# Designing a minibinder against inositol-1-monophosphatase

The target is inositol-1-monophosphatase.

Target sequence: MNLENLTSEVISLSKEVGAFIRFEGQNFDRNRVEYKGLHDMVSYVDKTAEEKLVKGLSKILPEAGFVTEEKTSSKKGDKYHWIIDPLDGTTNFIHGIPTFSISIALQSDEELVLGVVYEINRDECFSAWKDGGAYLNGKPISVSKAPEIEKYIIGNCFPFYEFADMEPYLNVLRELMQKCHGIRRIGSAAIDLAYVASGRFDGYFEYNLNSYDVAAGIVLVKEAGGMYLILKVVMTVLPEGKLLLPMD

Starting binder sequence: MKLRRITFRDPETGERIEVDVLDDREDVEAAVRYALRMLLSGVEDWDFEVEEVDAEDDPDALHFFFAPRAA

Structure prediction before any mutation:
């Protein structure tokens, strides 16, 4: 398998489908429709983009199965699976905020080996494959080399309201706000991780993350020289002998 | 997905933090301590140990992506 050639074909497909998404977003008259009509348009764009990606990826690697958000394909592969989010940042798309992306990863057995994030509005295609490095529009990128945390920009995503205990998130947010230059919440985790990989962000954090939603970003960050860690507080012993456990 | 689990333990209280990393760096302790200095207060001097584990998703875990210091 030639991962570099596969990545090149995925980039081309992402740009083609991205042009469809961009066209639909530009030609939809938000001033003439109620919110329900806008939601129906976004559902159409999501599903159609996914169908176009599935069709193209089936030609690129016929033996691969799919893991898709809109479930336009349930094909199961033996070794290879494409992990697809045709429109990451749907809330931004609905509200006309020009920050959203296509996210595509390839899983070989249990390992992520290829990732592409296409930021549609800036025409910025981030790509990486295992041991190939990371790229933005064909030019090599790497994570930030800034030595001083006081100059860092950190991306984040807010936890959902149903989060049972927000204190662990708020404590981390508080620490970073006091230590860093700034915090950004731009509305697409795939783009946030692409920005870590390109050195625009120095880090990204999120609680309650679904790894499917960031599969491409994991490859980008790793191939750009970054790290991904998962942290949890497991057990705390209080002075009076009480045991404090992290929230579920 | 195979991960390395790094456990940091407060020798005074027994409090601990488990950090799972998708990385095979030789200097993983230093890189994780660097991340902990960004995310938390007062844990950088805790005891350290490493093991290999199979990861499972945990909705209460913090996911952090960052630029580590070079070894």
């Amino acid at each position: 398998m030639n991962l570099e050639n596969l990545t090149s074909e995925v980039i081309s497909l992402s740009k083609e489908v991205g042009a469809f998404i961009r066209f639909e977003g530009q030609n939809f008259d938000r001033n003439r429709v109620e919110y329900k009509g806008l939601h129906d348009m976004v559902s159409y764009v999501d599903k159609t983009a996914e169908e176009k990606l599935v069709k193209g990826l089936s030609k690129i690697l016929p033996e691969a199965g799919f893991v898709t958000e809109e479930k336009t394909s349930s094909k199961k592969g033996d070794k290879y699976h494409w992990i697809i989010d045709p429109l990451d940042g749907t809330t931004n798309f609905i509200h006309g905020i020009p920050t959203f992306s296509i996210s595509i990863a390839l899983q070989s057995d249990e390992e992520l080996v290829l990732g592409v994030v296409y930021e549609i509005n800036r025409d910025e295609c981030f790509s990486a494959w295992k041991d190939g490095g990371a790229y933005l529009n064909g030019k090599p990128i790497s994570v930030s080399k800034a030595p001083e945390i006081e100059k860092y920009i950190i991306g984040n995503c807010f936890p959902f309201y149903e989060f049972a205990d927000m204190e662990p998130y708020l404590n981390v947010l508080r620490e970073l706000m006091q230590k860093c230059h700034g915090i950004r919440r731009i509305g697409s985790a795939a783009i946030d991780l692409a920005y870590v990989a390109s050195g625009r962000f120095d880090g990204y954090f999120e609680y309650n993350l679904n790894s499917y939603d960031v599969a491409a970003g994991i490859v980008l960050v790793k191939e750009a020289g970054g790290m991904y860690l998962i942290l949890k507080v497991v057990m705390t012993v209080l002075p009076e002998g009480k045991l404090l456990l992290p929230m579920d | 997905m195979k991960l390395r689990r790094i456990t940091f333990r407060d020798p005074e209280t027994g409090e601990r933090i488990e950090v799972d990393v998708l990385d095979d760096r030789e200097d993983v302790e230093a890189a994780v301590r660097y991340a902990l200095r960004m995310l938390l207060s007062g844990v950088e001097d805790w005891d350290f140990e490493v093991e290999e584990v199979d990861a499972e998703d945990d909705p209460d875990a913090l996911h952090f992506f960052f630029a580590p210091r070079a070894a």

All structures and effects on binding described here are computed predictions, not measurements.

## The binder's tail and fourth strand

The starting binder serves as the reference, the best design so far. The first mutant carries A71R at the binder's C-terminus, where alanine makes no lasting contact with the target. Predicted binding is essentially unchanged. Arginine finds no steady partner either, probably because it lies outside the interface.

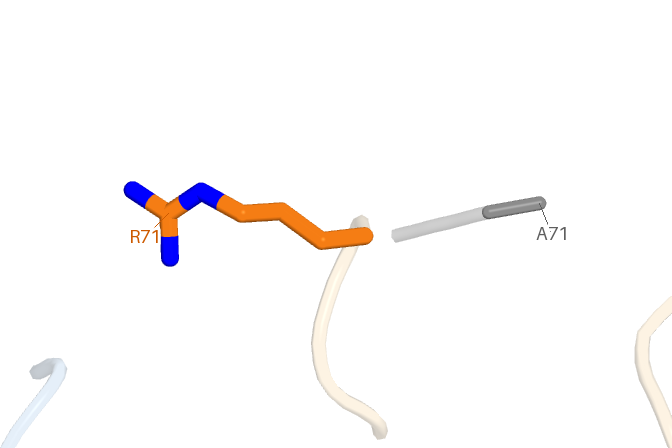
A71R, with no target residue near enough to draw; close-ups show old side chains in gray, new ones in orange and target residues in blue. The close-ups each come from a single predicted structure, whose polar contacts are dashed; some don't hold up in repeat predictions, and the text doesn't count them.

F65I replaces a ring on the binder's fourth strand that nestles among target L193, Y204, L209, I218, V221 and Y228. This mutant is predicted to bind more weakly. Isoleucine keeps the backbone hydrogen bond to Y204 but loses the packing against Y204, L209 and I218, suggesting that it underfills a large hydrophobic pocket.

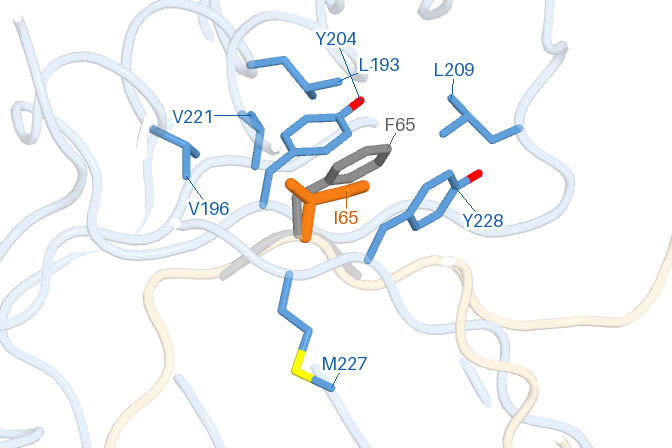
F65I among target L193, Y204, L209, V221 and Y228.

P59E and F66K come together. Binder P59 only grazes target N208, while F66 rests against target M227 and L229. Predicted binding is greatly reduced. E59 still grazes N208, and K66 keeps the backbone bond to M227 but loses the packing. A charge in a greasy site is the likelier cause, although neither replacement is tested alone.

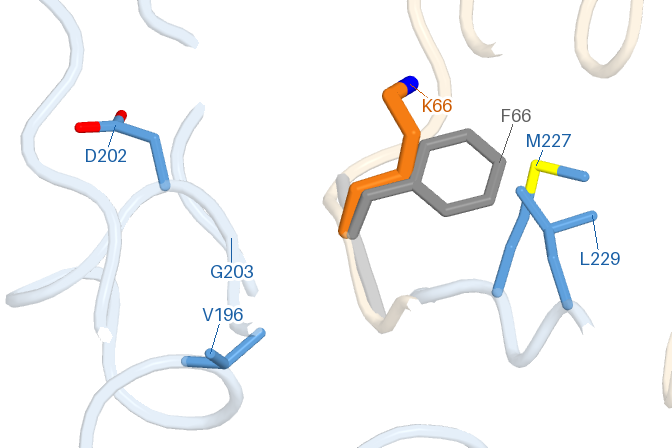
F66K near target V196, M227 and L229.

L62R changes a leucine that lies against target V172, F205 and Y207. The replacement is predicted to be harmful. Arginine retains the aromatic neighbors and the backbone bond to target L231, but loses V172. Its charged tip probably suits this nonpolar patch poorly.

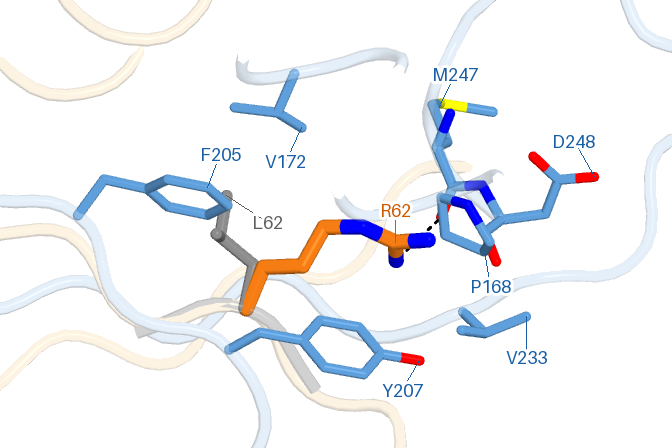
L62R beside target V172, F205 and Y207.

## The binder's helix

V32M lengthens a side chain that just brushes target M227. The mutant is predicted to bind more weakly, even though methionine now packs against M227 and L229. The contacts do not explain this loss.

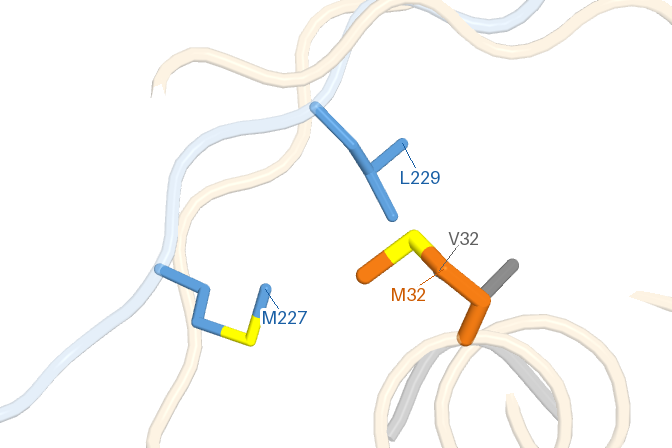
V32M with target M227 and L229.

Further along the helix, L36F replaces a leucine in glancing contact with target L231. This is predicted to be harmless. The ring makes no steady contact, so it apparently neither adds nor disturbs much.

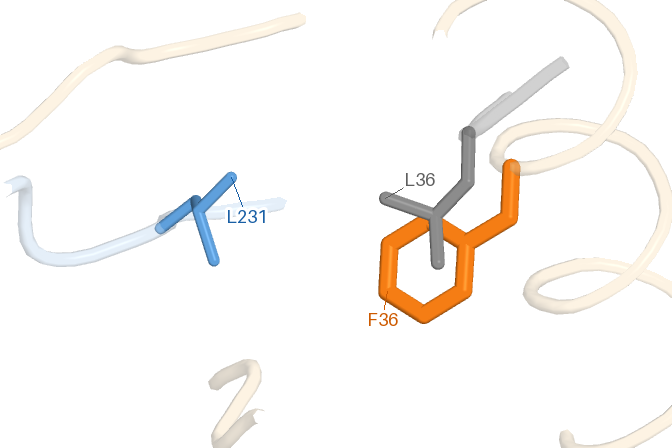
L36F near target L231.

## The fourth strand and nearby loops

Binder F64 packs against target Y204, F205 and L229, and its backbone pairs with L229. With F64D, predicted binding is sharply reduced. The mutant cannot be placed reliably on the target, so its contacts are unknown. Burying a carboxylate among hydrophobic side chains is probably very costly.

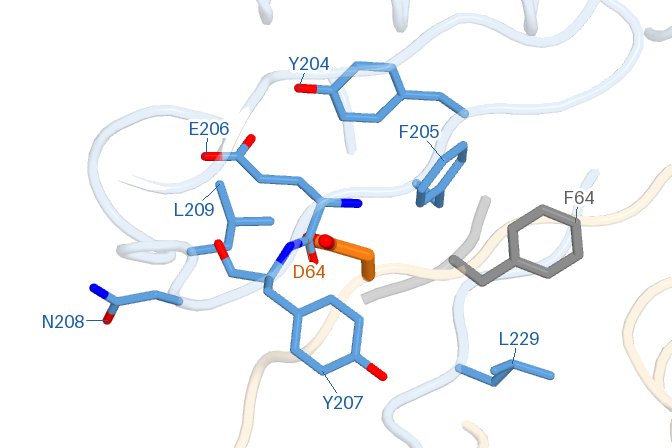
F64D laid onto the reference pose, near target Y204, F205 and L229.

R37T and A61T alter loop residues that bond through their backbones, binder R37 to target K179 and binder A61 to target N208. Together they leave predicted binding about unchanged. T37 has no steady contact, while T61 keeps its hold on N208 and adds packing against target I230 and K232. The effects may be small, or they may cancel.

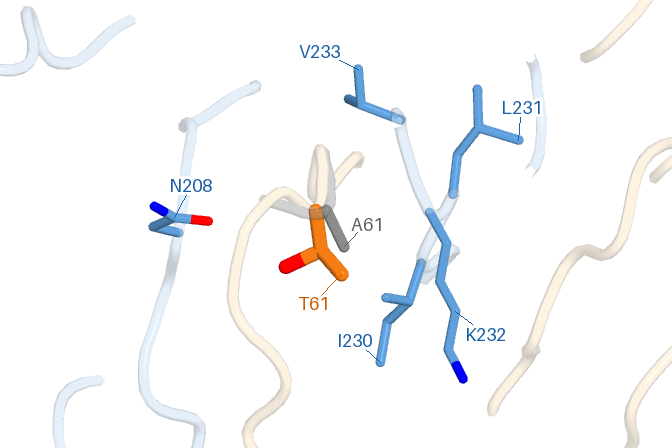
A61T beside target N208, I230 and K232.

F66L returns to the binder ring that lies on target M227 and L229. This mutant is predicted to bind more tightly and becomes the reference. Leucine keeps the L229 packing and the backbone bond to M227. Elsewhere, binder D24 gains a salt bridge to target K222, while binder R16 lets go of target V234 and M235. Both shifts also occur in mutants with unchanged predicted binding, so the likelier explanation is that a smaller, still hydrophobic side chain fits better.

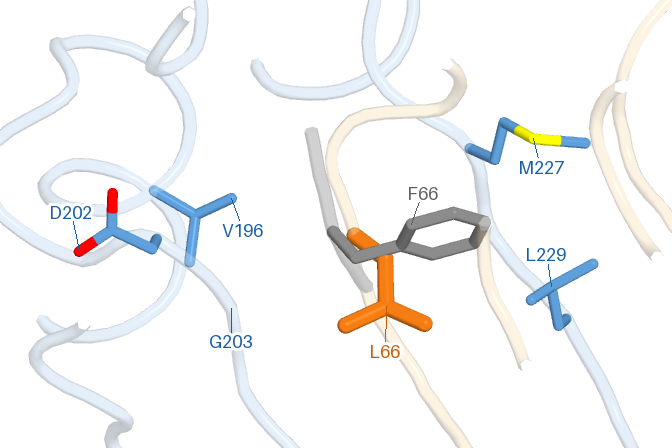
F66L near target V196, M227 and L229.

The next mutant combines L36V and E56Q. In the new reference, binder L36 packs against target L229 and binder E56 skims target K232. The pair is predicted to be very harmful. Neither new residue holds a steady contact. Since phenylalanine is tolerated at 36, valine may be too short or too poor a helix former, but the lost charge at 56 could also matter.

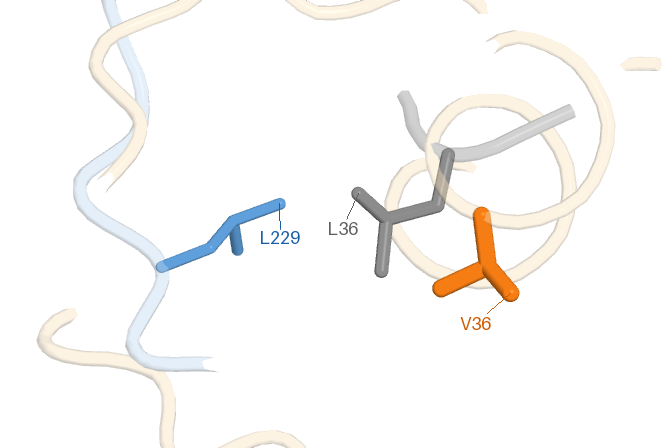
L36V near target L229.

A61V enlarges the binder alanine whose backbone bonds to target N208. Predicted binding is about the same. Valine reaches target I230, L231 and K232 but gives up one bond to N208, and the D24 salt bridge disappears. Gains and losses may balance.

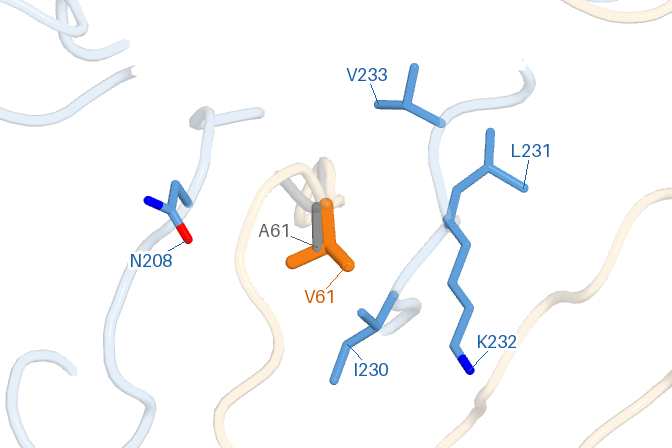
A61V beside target N208, I230, L231 and K232.

In the reference, binder D60 hydrogen-bonds to target Y207, N208 and V233 and leans on V234. D60G is predicted to bind more tightly and is carried forward. Glycine keeps only the bond to N208, while binder L62 trades target Y169 for V172 and binder R37 gains target I149. Local contacts do not account for the improvement. Glycine may relax the loop, or removing a negative charge near acidic target residues may help.

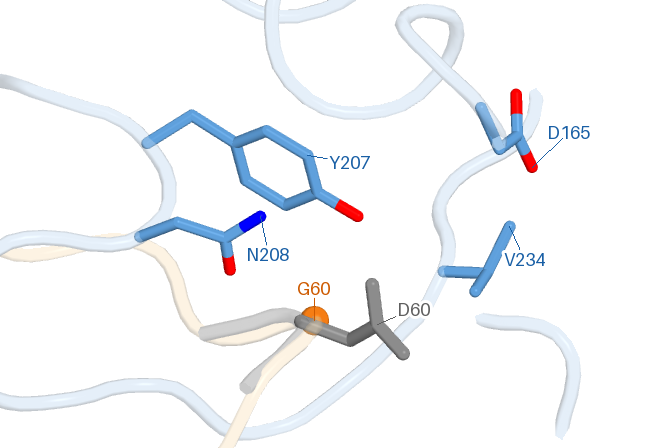
D60G near target D165, Y207, N208 and V234.

## The second strand and its surroundings

I17K replaces an isoleucine on the binder's second strand that makes only light contact with target L231. Predicted binding is reduced. Lysine comes near target D248 without forming a salt bridge, and binder R37 loses its contacts with target P147, I149 and Y152. The charge may unsettle the binder's fit, though the link to R37 is unclear.

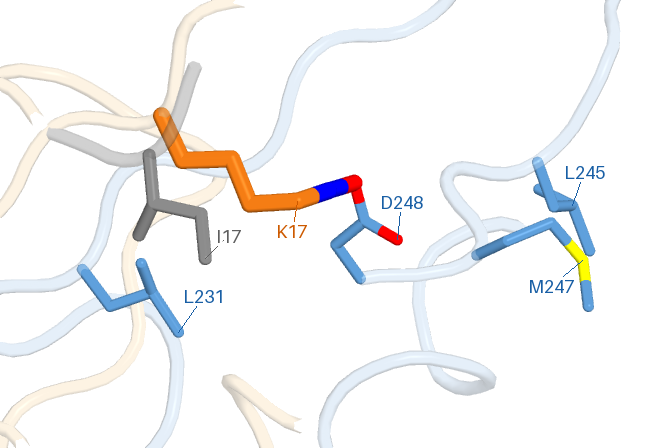
I17K near target L231, L245, M247 and D248.

L22Y is paired with R37H. Binder L22 lies against target K222 and Y228, while R37 hydrogen-bonds to target Y152 and the P147 backbone and packs against I149. The mutant is predicted to bind more weakly. Y22 adds target I218, but H37 holds none of arginine's partners. That loss could matter more than it does with R37T, where the reference lacks those contacts, but tyrosine's bulk may also be responsible.

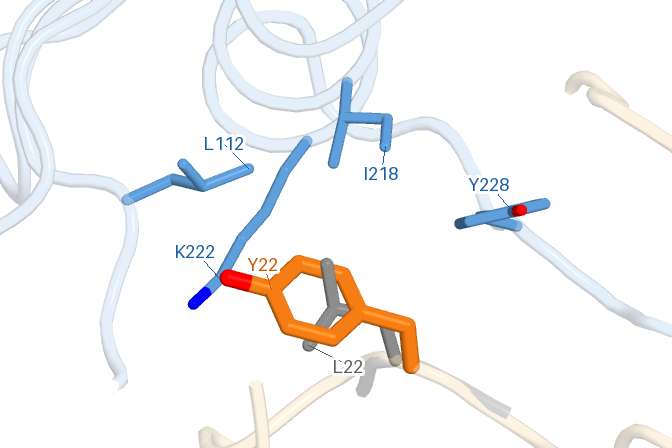
L22Y among target I218, K222 and Y228.

## Contacts around target N208 and M227

A31H arrives with A61T. Binder A31 touches target M227 from the helix, and A61 bonds to target N208. Predicted binding is improved, and this mutant becomes the reference. H31 stays on M227, and T61 adds I230 and K232 while keeping its N208 bonds. Binder D57 also gains target N210 and S211, and binder R25 bonds to the target G225 backbone. Closer packing may help, but neither replacement can be credited alone, especially as A61T brings no predicted gain alongside R37T.

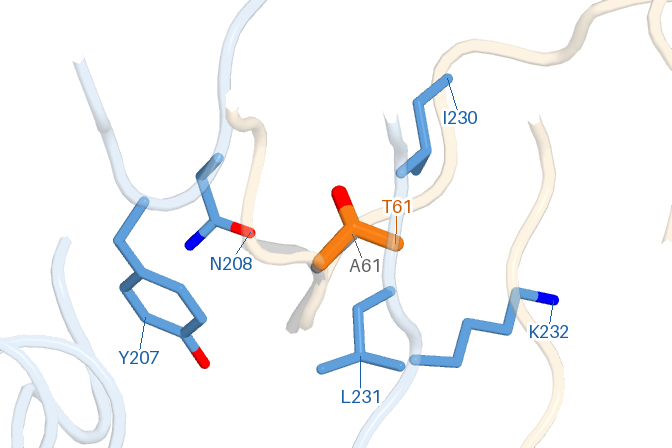
A61T beside target Y207, N208, I230 and K232.

H63V and L66V both shorten side chains on the fourth strand. Binder H63 packs against target L209, Y228 and I230 and hydrogen-bonds to Y228 and the L209 backbone, while L66 touches target L229. The combination is predicted to be harmful. V63 loses those hydrogen bonds and the I230 contact, whereas V66 keeps L229 and adds M227. This points toward the missing histidine, without isolating it.

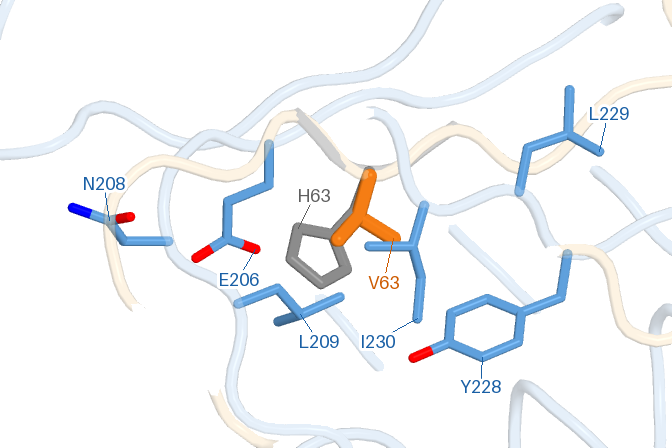
H63V among target E206, L209, Y228 and I230.

F65L places leucine where the binder's ring meets target L193, Y204, L209, I218, V221 and Y228. The mutant is predicted to bind more weakly. Like isoleucine, leucine loses the packing against Y204 and L209, so this pocket seems to need the size and flat shape of a ring.

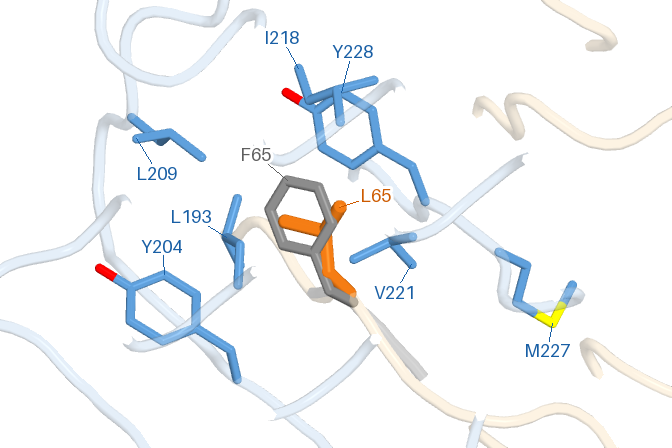
F65L among target L193, Y204, L209, I218, V221 and Y228.

## What the target wants from a binder

The best design carries A31H, D60G, A61T and F66L, and is predicted to bind much more tightly than the starting binder.

Final binder sequence: MKLRRITFRDPETGERIEVDVLDDREDVEAHVRYALRMLLSGVEDWDFEVEEVDAEDDPGTLHFFLAPRAA

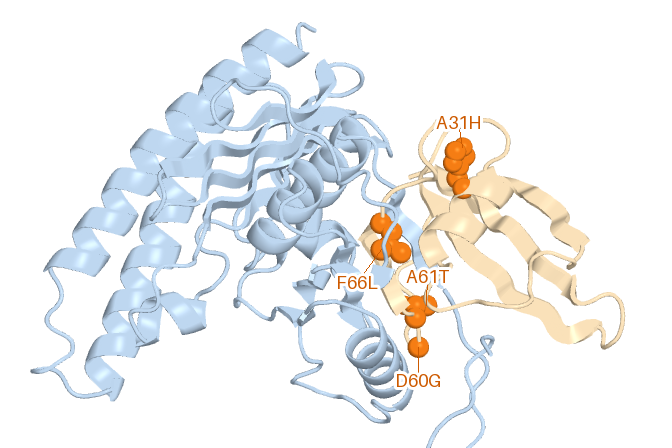
The final complex, with the target in pale blue, the binder in pale orange and side chains that differ from the start as orange spheres.

The predictions favor a binder strand, residues 62 to 66, whose backbone pairs with target Y204 and E206 on one side and M227, L229 and L231 on the other. Its side chains should be largely hydrophobic: leucine at 62, phenylalanine at 64 and 65, and leucine rather than phenylalanine at 66. Histidine at 63 appears useful because it both packs and hydrogen-bonds.

Around this core, the predictions favor glycine at binder position 60, and histidine at 31 together with threonine at 61. They also support keeping I17 and V32 and, less certainly, L36 and R37.

Avoid charges at binder positions 17, 62, 64 and probably 66, and smaller aliphatic residues at 65. Extra contact is no guarantee of tighter predicted binding, as V32M and A61V show.